Scientist: The target is an epimerase from Halieaceae: MKGAHLAIVGCGDLGQRVAARLADASWRISGLRRDPAALPPGIDGGAVDYGEPASLGVLAALAPDYLLLTLKPPGRDAEAYRAGFQEATAAVLQGLGSHRPRGILMVSSTRVYAEDAGNWVDEHSPLNRDDPAAKAIIRAECQLLEEAGVPVCVVRSAGLYGSDSPYLLRRVAAGEFSPATPLRYTNRIHRDDLAGLLVHLLHQGEAGEAWPPVMNAVDDAPVSRQAVEQWLARALAPAAASSGAADSRASSASESTGESAPEAVMAAKGKRIRNRVLHACGYPLRYPDFRSGYRVALAPGNRAG

The starting minibinder is: NEELKKDLIKMIEDFKKEVNPNNPISFEYFKFLNLFHEIEDKYGLQGDYDLYVSVSDALYEIFLEIIKEARK

In silico complex, binder last:
Amino acid sequence: MKGAHLAIVGCGDLGQRVAARLADASWRISGLRRDPAALPPGIDGGAVDYGEPASLGVLAALAPDYLLLTLKPPGRDAEAYRAGFQEATAAVLQGLGSHRPRGILMVSSTRVYAEDAGNWVDEHSPLNRDDPAAKAIIRAECQLLEEAGVPVCVVRSAGLYGSDSPYLLRRVAAGEFSPATPLRYTNRIHRDDLAGLLVHLLHQGEAGEAWPPVMNAVDDAPVSRQAVEQWLARALAPAAASSGAADSRASSASESTGESAPEAVMAAKGKRIRNRVLHACGYPLRYPDFRSGYRVALAPGNRAG
Amino acid sequence: NEELKKDLIKMIEDFKKEVNPNNPISFEYFKFLNLFHEIEDKYGLQGDYDLYVSVSDALYEIFLEIIKEARK
Repeated sequence: MKGAHLAIVGCGDLGQRVAARLADASWRISGLRRDPAALPPGIDGGAVDYGEPASLGVLAALAPDYLLLTLKPPGRDAEAYRAGFQEATAAVLQGLGSHRPRGILMVSSTRVYAEDAGNWVDEHSPLNRDDPAAKAIIRAECQLLEEAGVPVCVVRSAGLYGSDSPYLLRRVAAGEFSPATPLRYTNRIHRDDLAGLLVHLLHQGEAGEAWPPVMNAVDDAPVSRQAVEQWLARALAPAAASSGAADSRASSASESTGESAPEAVMAAKGKRIRNRVLHACGYPLRYPDFRSGYRVALAPGNRAG
Repeated sequence: NEELKKDLIKMIEDFKKEVNPNNPISFEYFKFLNLFHEIEDKYGLQGDYDLYVSVSDALYEIFLEIIKEARK
């Protein structure tokens, strides 16, 4: 059984998780990054530098059946996002030359949405065209959707979790908590689910199924940062009276419960992201909410405690 | 809050009528959470995150029991 040829541009942790899931389907995987020697066996490495657009000319010679863009900006400022998304995408399209893959997947970000008052958003919600980082991502999305000339799916991912050393878990274990106010809604997706979704879409594309042009890659539980932290604190200290967690909880309870919750709710930050397109494509989330996604990391043998 | 308790009981009963043991658990949880999100908004539950965590944890365990019973 011969699989297709996938080229992964910006092949890091996510690209490696995708490649591992395609190994049983006999897909050929080309991983393009600055240092391809770091790639595991089973991924054919190629050196590229987004700052050198000519280096992406290798894409024409590779002639992949599918392209997965997992681009990462070299920094956090507006210029880095322009280079890492907008300019890199243009370089990729130029590097394909006359070759047209069967489909292109782009890992984008839910950062593109304008909402920041805790309201629900979906794939049709207004975009933040004023924030320079969001603007660069949006321009990369539009360039692919309008100029690639092949099927494109833009996968707007929320924050990834499920690493070997989960950042939020370490912070809570150290007694570090977000301020009780304003309430900040957050969205996430487990790393294995984003990889699984991308593999699901690749198999659908190879089976001749049409892709939606845009989808949100988030789990089923948009939850405030404060609520996730409180849940983790309870899970880490079942018998202990943690002064740090108690102080944060007491301060929040005093402010939010004292007089009226309506003002705190109306002052909320962030957004709650719907994933109806993800479910419509038939991908079954392995970690539908943070409780299931943190369970392995919180098991007694795994948390060194 | 007696009105919140009534709404939570109703959403649990509504979900029991619609649960499909042949669907993936993740899709059934998505259906369950859609019902809960309306209650979250109605009562501003995430503004009281101790209450939210307690209620959502209990609902998660109830969901798992409903699935377990539906799959017998």

Every structure and binding outcome here comes from computation, with nothing measured.

The first step swaps binder Val53 to Leu in helix 3, where valine rests against target Ala227, Gln230, Trp231 and Arg234. Does that tend to improve or spoil binding?

Colleague: It is predicted to improve it, and Leu53 joins the baseline. Leucine touches target Gln230, Trp231 and Arg234, and its extra bulk may fill that spot better. Elsewhere, binder His37 gains a hydrogen bond to the backbone of target Asp220, while binder Asp50 and Ser54 lose hydrogen bonds.

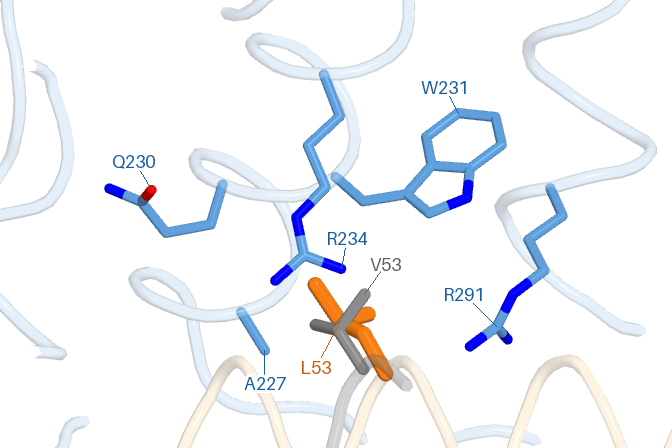
Val53 to Leu, old side chain gray and new orange, with target Ala227, Gln230, Trp231 and Arg234 in blue. The close-ups each come from a single predicted structure, whose polar contacts are dashed; the discussion ignores those that don't recur across predictions.

Scientist: Binder Asp50, also in helix 3, forms a salt bridge with target Arg234. Is Asp50 to Glu enhancing, neutral or detrimental?

Colleague: Neutral in the predictions, so Asp50 stays. Glutamate keeps the bridge but lies near the like charge of target Asp247. Its added reach seems to buy nothing.

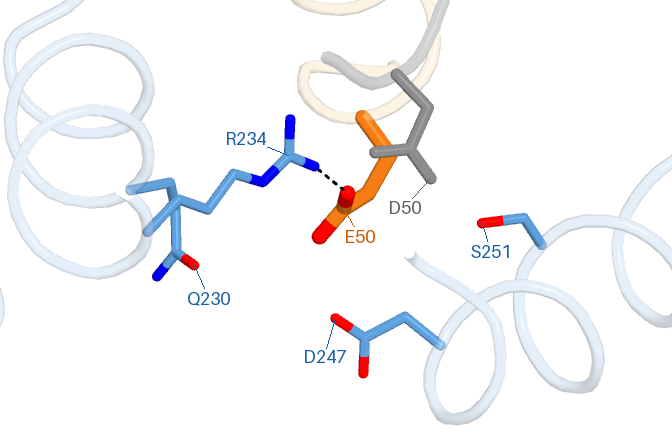
Asp50 to Glu, with target Gln230, Arg234 and Asp247.

Scientist: In helix 2, binder Asp41 hydrogen-bonds to target Trp120 and pairs with target Arg272. Asp41 to Trp: good idea or bad idea?

Colleague: Neither, really. Predicted binding holds steady, and the baseline stands. Tryptophan finds no lasting contact and the binder sits differently, so this says little about the aspartate's worth in the original arrangement.

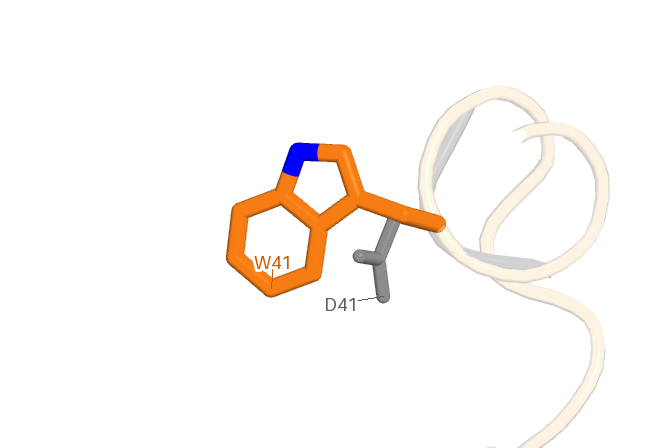
Asp41 to Trp, with the old binder laid onto the new pose and no target residue near enough to draw.

Scientist: Binder Leu33 in helix 2 leans on target Asp220. Does Leu33 to Gln improve the fit?

Colleague: Yes, modelled binding improves greatly, and Gln33 is carried forward. Glutamine still lies against target Asp220 and adds a hydrogen bond to its backbone. An amide probably suits this polar loop better than a hydrocarbon does. Other contacts shift too, with binder Phe27 moving from target His279 to Gly282.

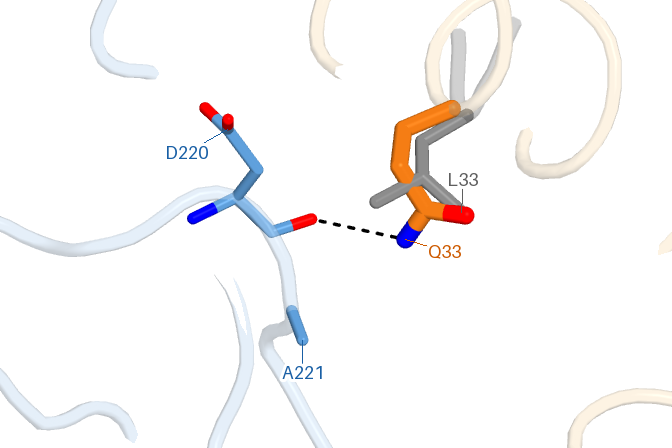
Leu33 to Gln, with target Asp220 and Ala221.

Scientist: Binder Gln46, in the loop between helices 2 and 3, touches target Tyr185 and Val223 and hydrogen-bonds to the target backbone at Pro222 and Ser224. Does Gln46 to Asp help or spoil binding?

Colleague: It is expected to spoil it badly, so Gln46 stays. Aspartate touches and hydrogen-bonds to target Tyr185, but the backbone bonds are gone. It is probably too short, and it cannot donate hydrogen bonds as an amide does.

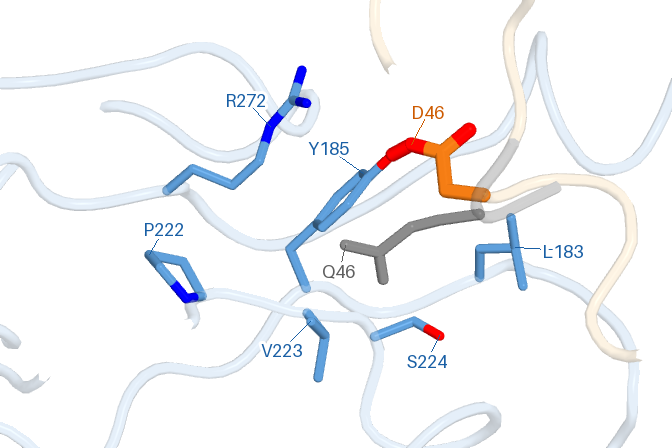
Gln46 to Asp, with target Tyr185, Pro222, Val223 and Ser224.

Scientist: This step combines binder Asn1 to Met, His37 to Phe and Tyr49 to Ile. Asn1 has no stable contact, His37 in helix 2 meets target Trp120, and Tyr49 in helix 3 covers target Gln226, Ala227 and Gln230. How would you classify the effect?

Colleague: Enhancing, by prediction, and all three enter the baseline. Met1 makes no lasting contact, Phe37 reaches target Pro222 as well as Trp120, and Ile49 keeps the tyrosine's partners. A phenyl ring plausibly suits the nonpolar tryptophan and proline surfaces, but no single swap can take the credit.

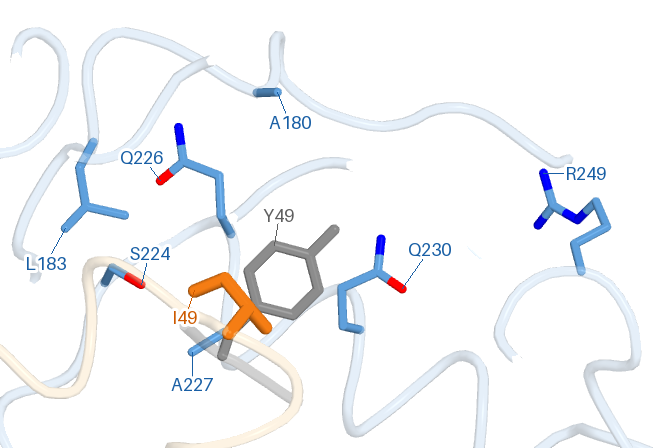
Tyr49 to Ile, with target Gln226, Ala227 and Gln230.

Scientist: Binder Gln46 now hydrogen-bonds to both backbone and side chain of target Ser224, still beside Tyr185 and Val223. Is Gln46 to Phe a good or bad idea?

Colleague: Bad idea; predicted binding drops sharply, and the baseline keeps glutamine. The variant cannot be placed reliably on the target. Presumably a bulky ring with no polar groups cannot replace those hydrogen bonds.

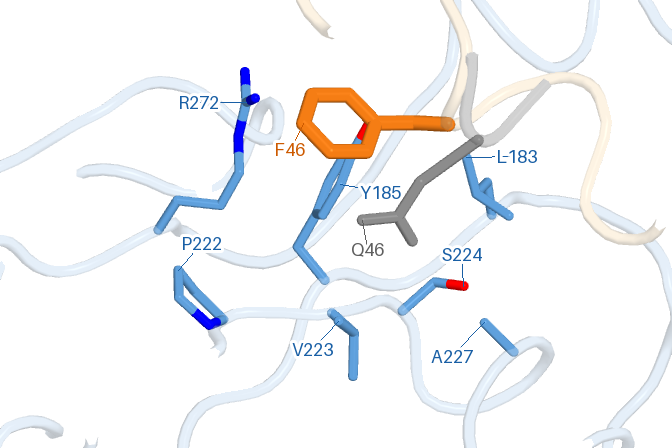
Gln46 to Phe, laid onto the earlier pose, with target Tyr185, Val223 and Ser224.

Scientist: Back to binder Asp50 and its salt bridge with target Arg234. Does Asp50 to Gln improve complementarity?

Colleague: No, computed binding is about the same, and Asp50 remains. Glutamine hydrogen-bonds to target Arg234, while binder Asp57 picks up a salt bridge to that arginine. These may make up for the lost charge.

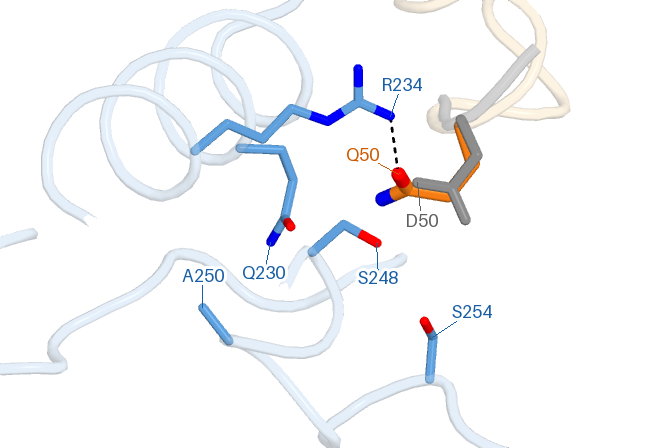
Asp50 to Gln, with target Gln230 and Arg234.

Scientist: Binder Glu40 in helix 2 only grazes target Tyr185 and Arg272. Would Glu40 to Arg tend to improve binding or spoil it?

Colleague: The prediction is that it spoils it severely, so Glu40 stays. No dependable bound arrangement emerges. Such light contacts don't explain so large a loss, though a positive charge near target Arg272 may be repelled.

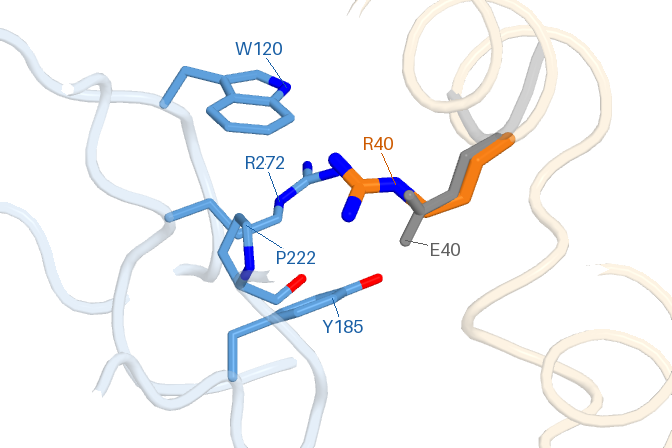
Glu40 to Arg, laid onto the earlier pose, with target Trp120, Tyr185 and Arg272.

Scientist: Binder Leu53 sits against target Gln230, Trp231 and Arg234. Leu53 to Gln: enhancing, neutral or detrimental?

Colleague: Strongly detrimental to predicted affinity, and Leu53 is kept. The binder shifts to another pose, with Gln53 against target Trp120. The original patch, with its tryptophan ring and the carbon stems of its neighbours, probably prefers a nonpolar partner such as valine or leucine.

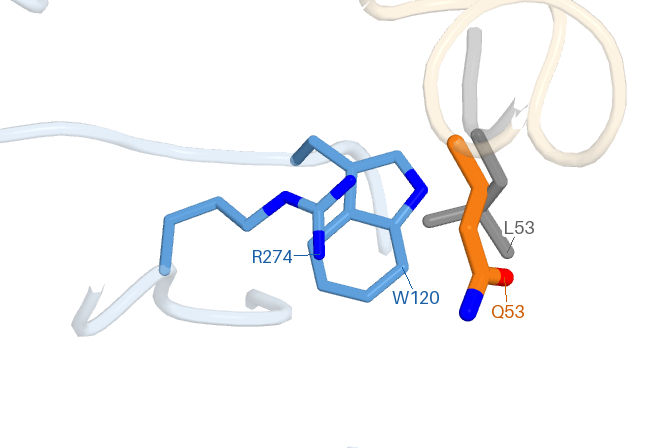
Leu53 to Gln, with the old binder laid onto the new pose, beside target Trp120 and Arg274.

Scientist: Binder Ile49 lies across target Gln226, Ala227 and Gln230. Ile49 to Gly: good move or bad?

Colleague: Bad move; expected binding falls steeply, and the baseline holds. Glycine merely brushes target Gln230. Losing the side chain likely leaves a gap, and glycine may also loosen helix 3.

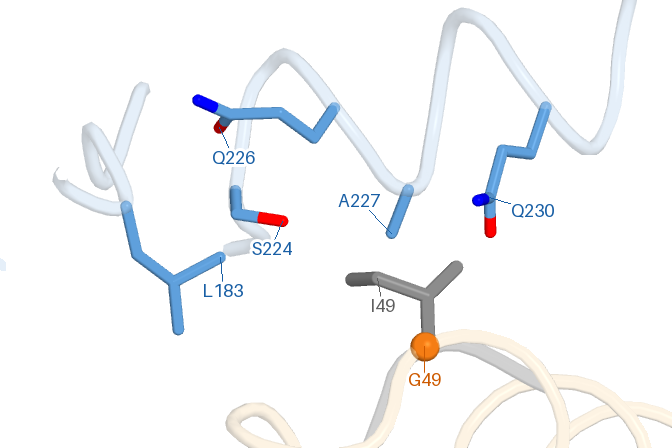
Ile49 to Gly, with target Gln226, Ala227 and Gln230.

Scientist: Now binder Phe27 to Lys, Gln33 to Met and Gly47 to Leu come together. Phe27 in helix 2 rests on target Gly282, Tyr283 and Pro284, Gln33 bonds to the backbone of target Asp220, and Gly47 in the loop skims target Leu183. Do they improve the fit?

Colleague: No, modelled binding is much worse, and none is kept. There is no trustworthy pose to inspect. Lost aromatic packing, a lost hydrogen bond or a strained loop could each contribute, but this step cannot separate them.

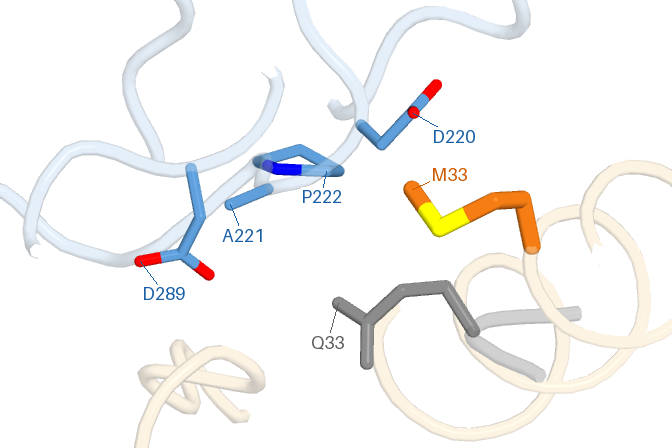
Gln33 to Met, laid onto the earlier pose, with target Asp220, Ala221 and Pro222.

Scientist: Binder Tyr60 in helix 3 contacts target Asp289 and Arg291. Does Tyr60 to Trp tend to help or harm binding?

Colleague: It seems to do neither in the predictions, so Tyr60 stays. Tryptophan keeps those partners and adds target Ser292, which suggests that tyrosine already covers the useful surface.

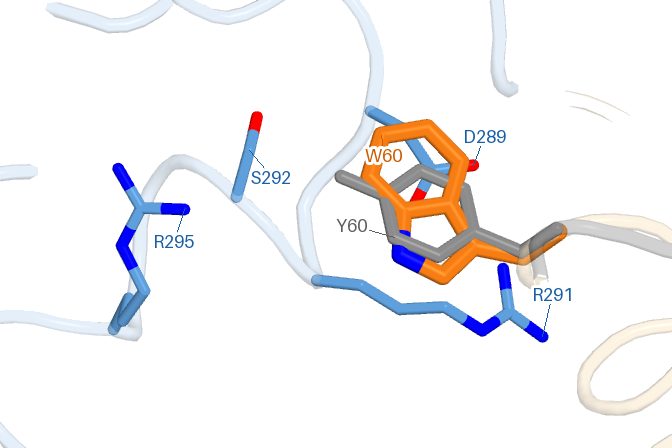
Tyr60 to Trp, with target Asp289, Arg291 and Ser292.

Scientist: Take binder Gln46 to Tyr, Asp48 to His and Tyr60 to Asn. Gln46 bonds to target Ser224 and touches Tyr185 and Val223, Asp48 in the loop just reaches target Ser254 and Thr257, and Tyr60 meets target Asp289 and Arg291. How does the combination classify?

Colleague: Highly detrimental to computed binding, leaving the baseline unchanged. The binder's placement becomes uncertain. Losing the glutamine is a plausible cause, given the other swaps there, but the accompanying changes may share the blame.

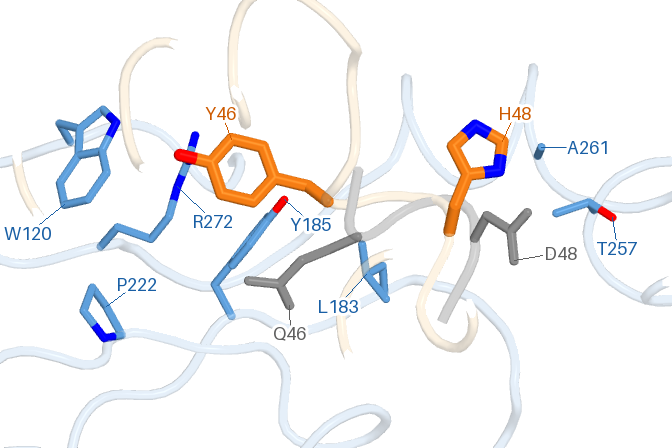
Gln46 to Tyr and Asp48 to His, laid onto the earlier pose, with target Leu183, Tyr185, Pro222 and Thr257.

Scientist: Which design comes out best overall?

Colleague: The one carrying Asn1 to Met, Leu33 to Gln, His37 to Phe, Tyr49 to Ile and Val53 to Leu. It ranks far above the start in predicted binding, with a confidently modelled interface. Its sequence is: MEELKKDLIKMIEDFKKEVNPNNPISFEYFKFQNLFFEIEDKYGLQGDIDLYLSVSDALYEIFLEIIKEARK

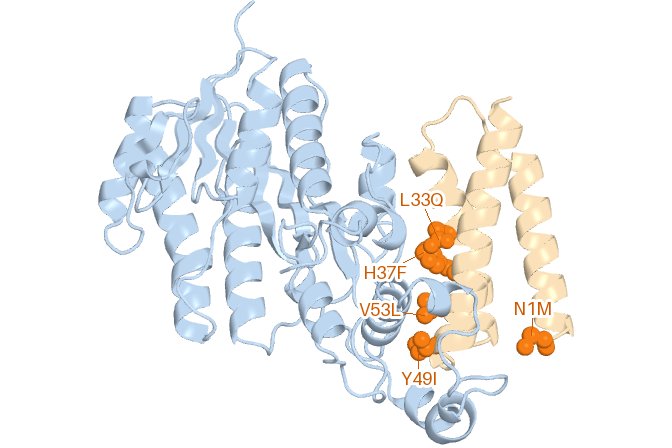
The whole final complex, target pale blue and binder pale orange, with side chains that differ from the start as orange spheres.

Scientist: So what does this target want from a binder?

Colleague: The predictions favor glutamines at binder positions 33 and 46, hydrogen-bonding to the target loop at Asp220 and Ser224. They also favor nonpolar bulk at binder 49 and 53, against the target helix from Gln226 to Arg234. The best design sets Phe37 on target Trp120 and Pro222, and Phe27 on target Gly282 through Pro284, though neither position is tested alone.

There is more freedom at binder 50, where Asp, Glu or Gln can meet target Arg234, and at binder 60, where Tyr or Trp serves. The predictions argue against arginine at binder 40, aspartate or an aromatic ring at 46, glycine at 49, and a polar side chain like glutamine at 53.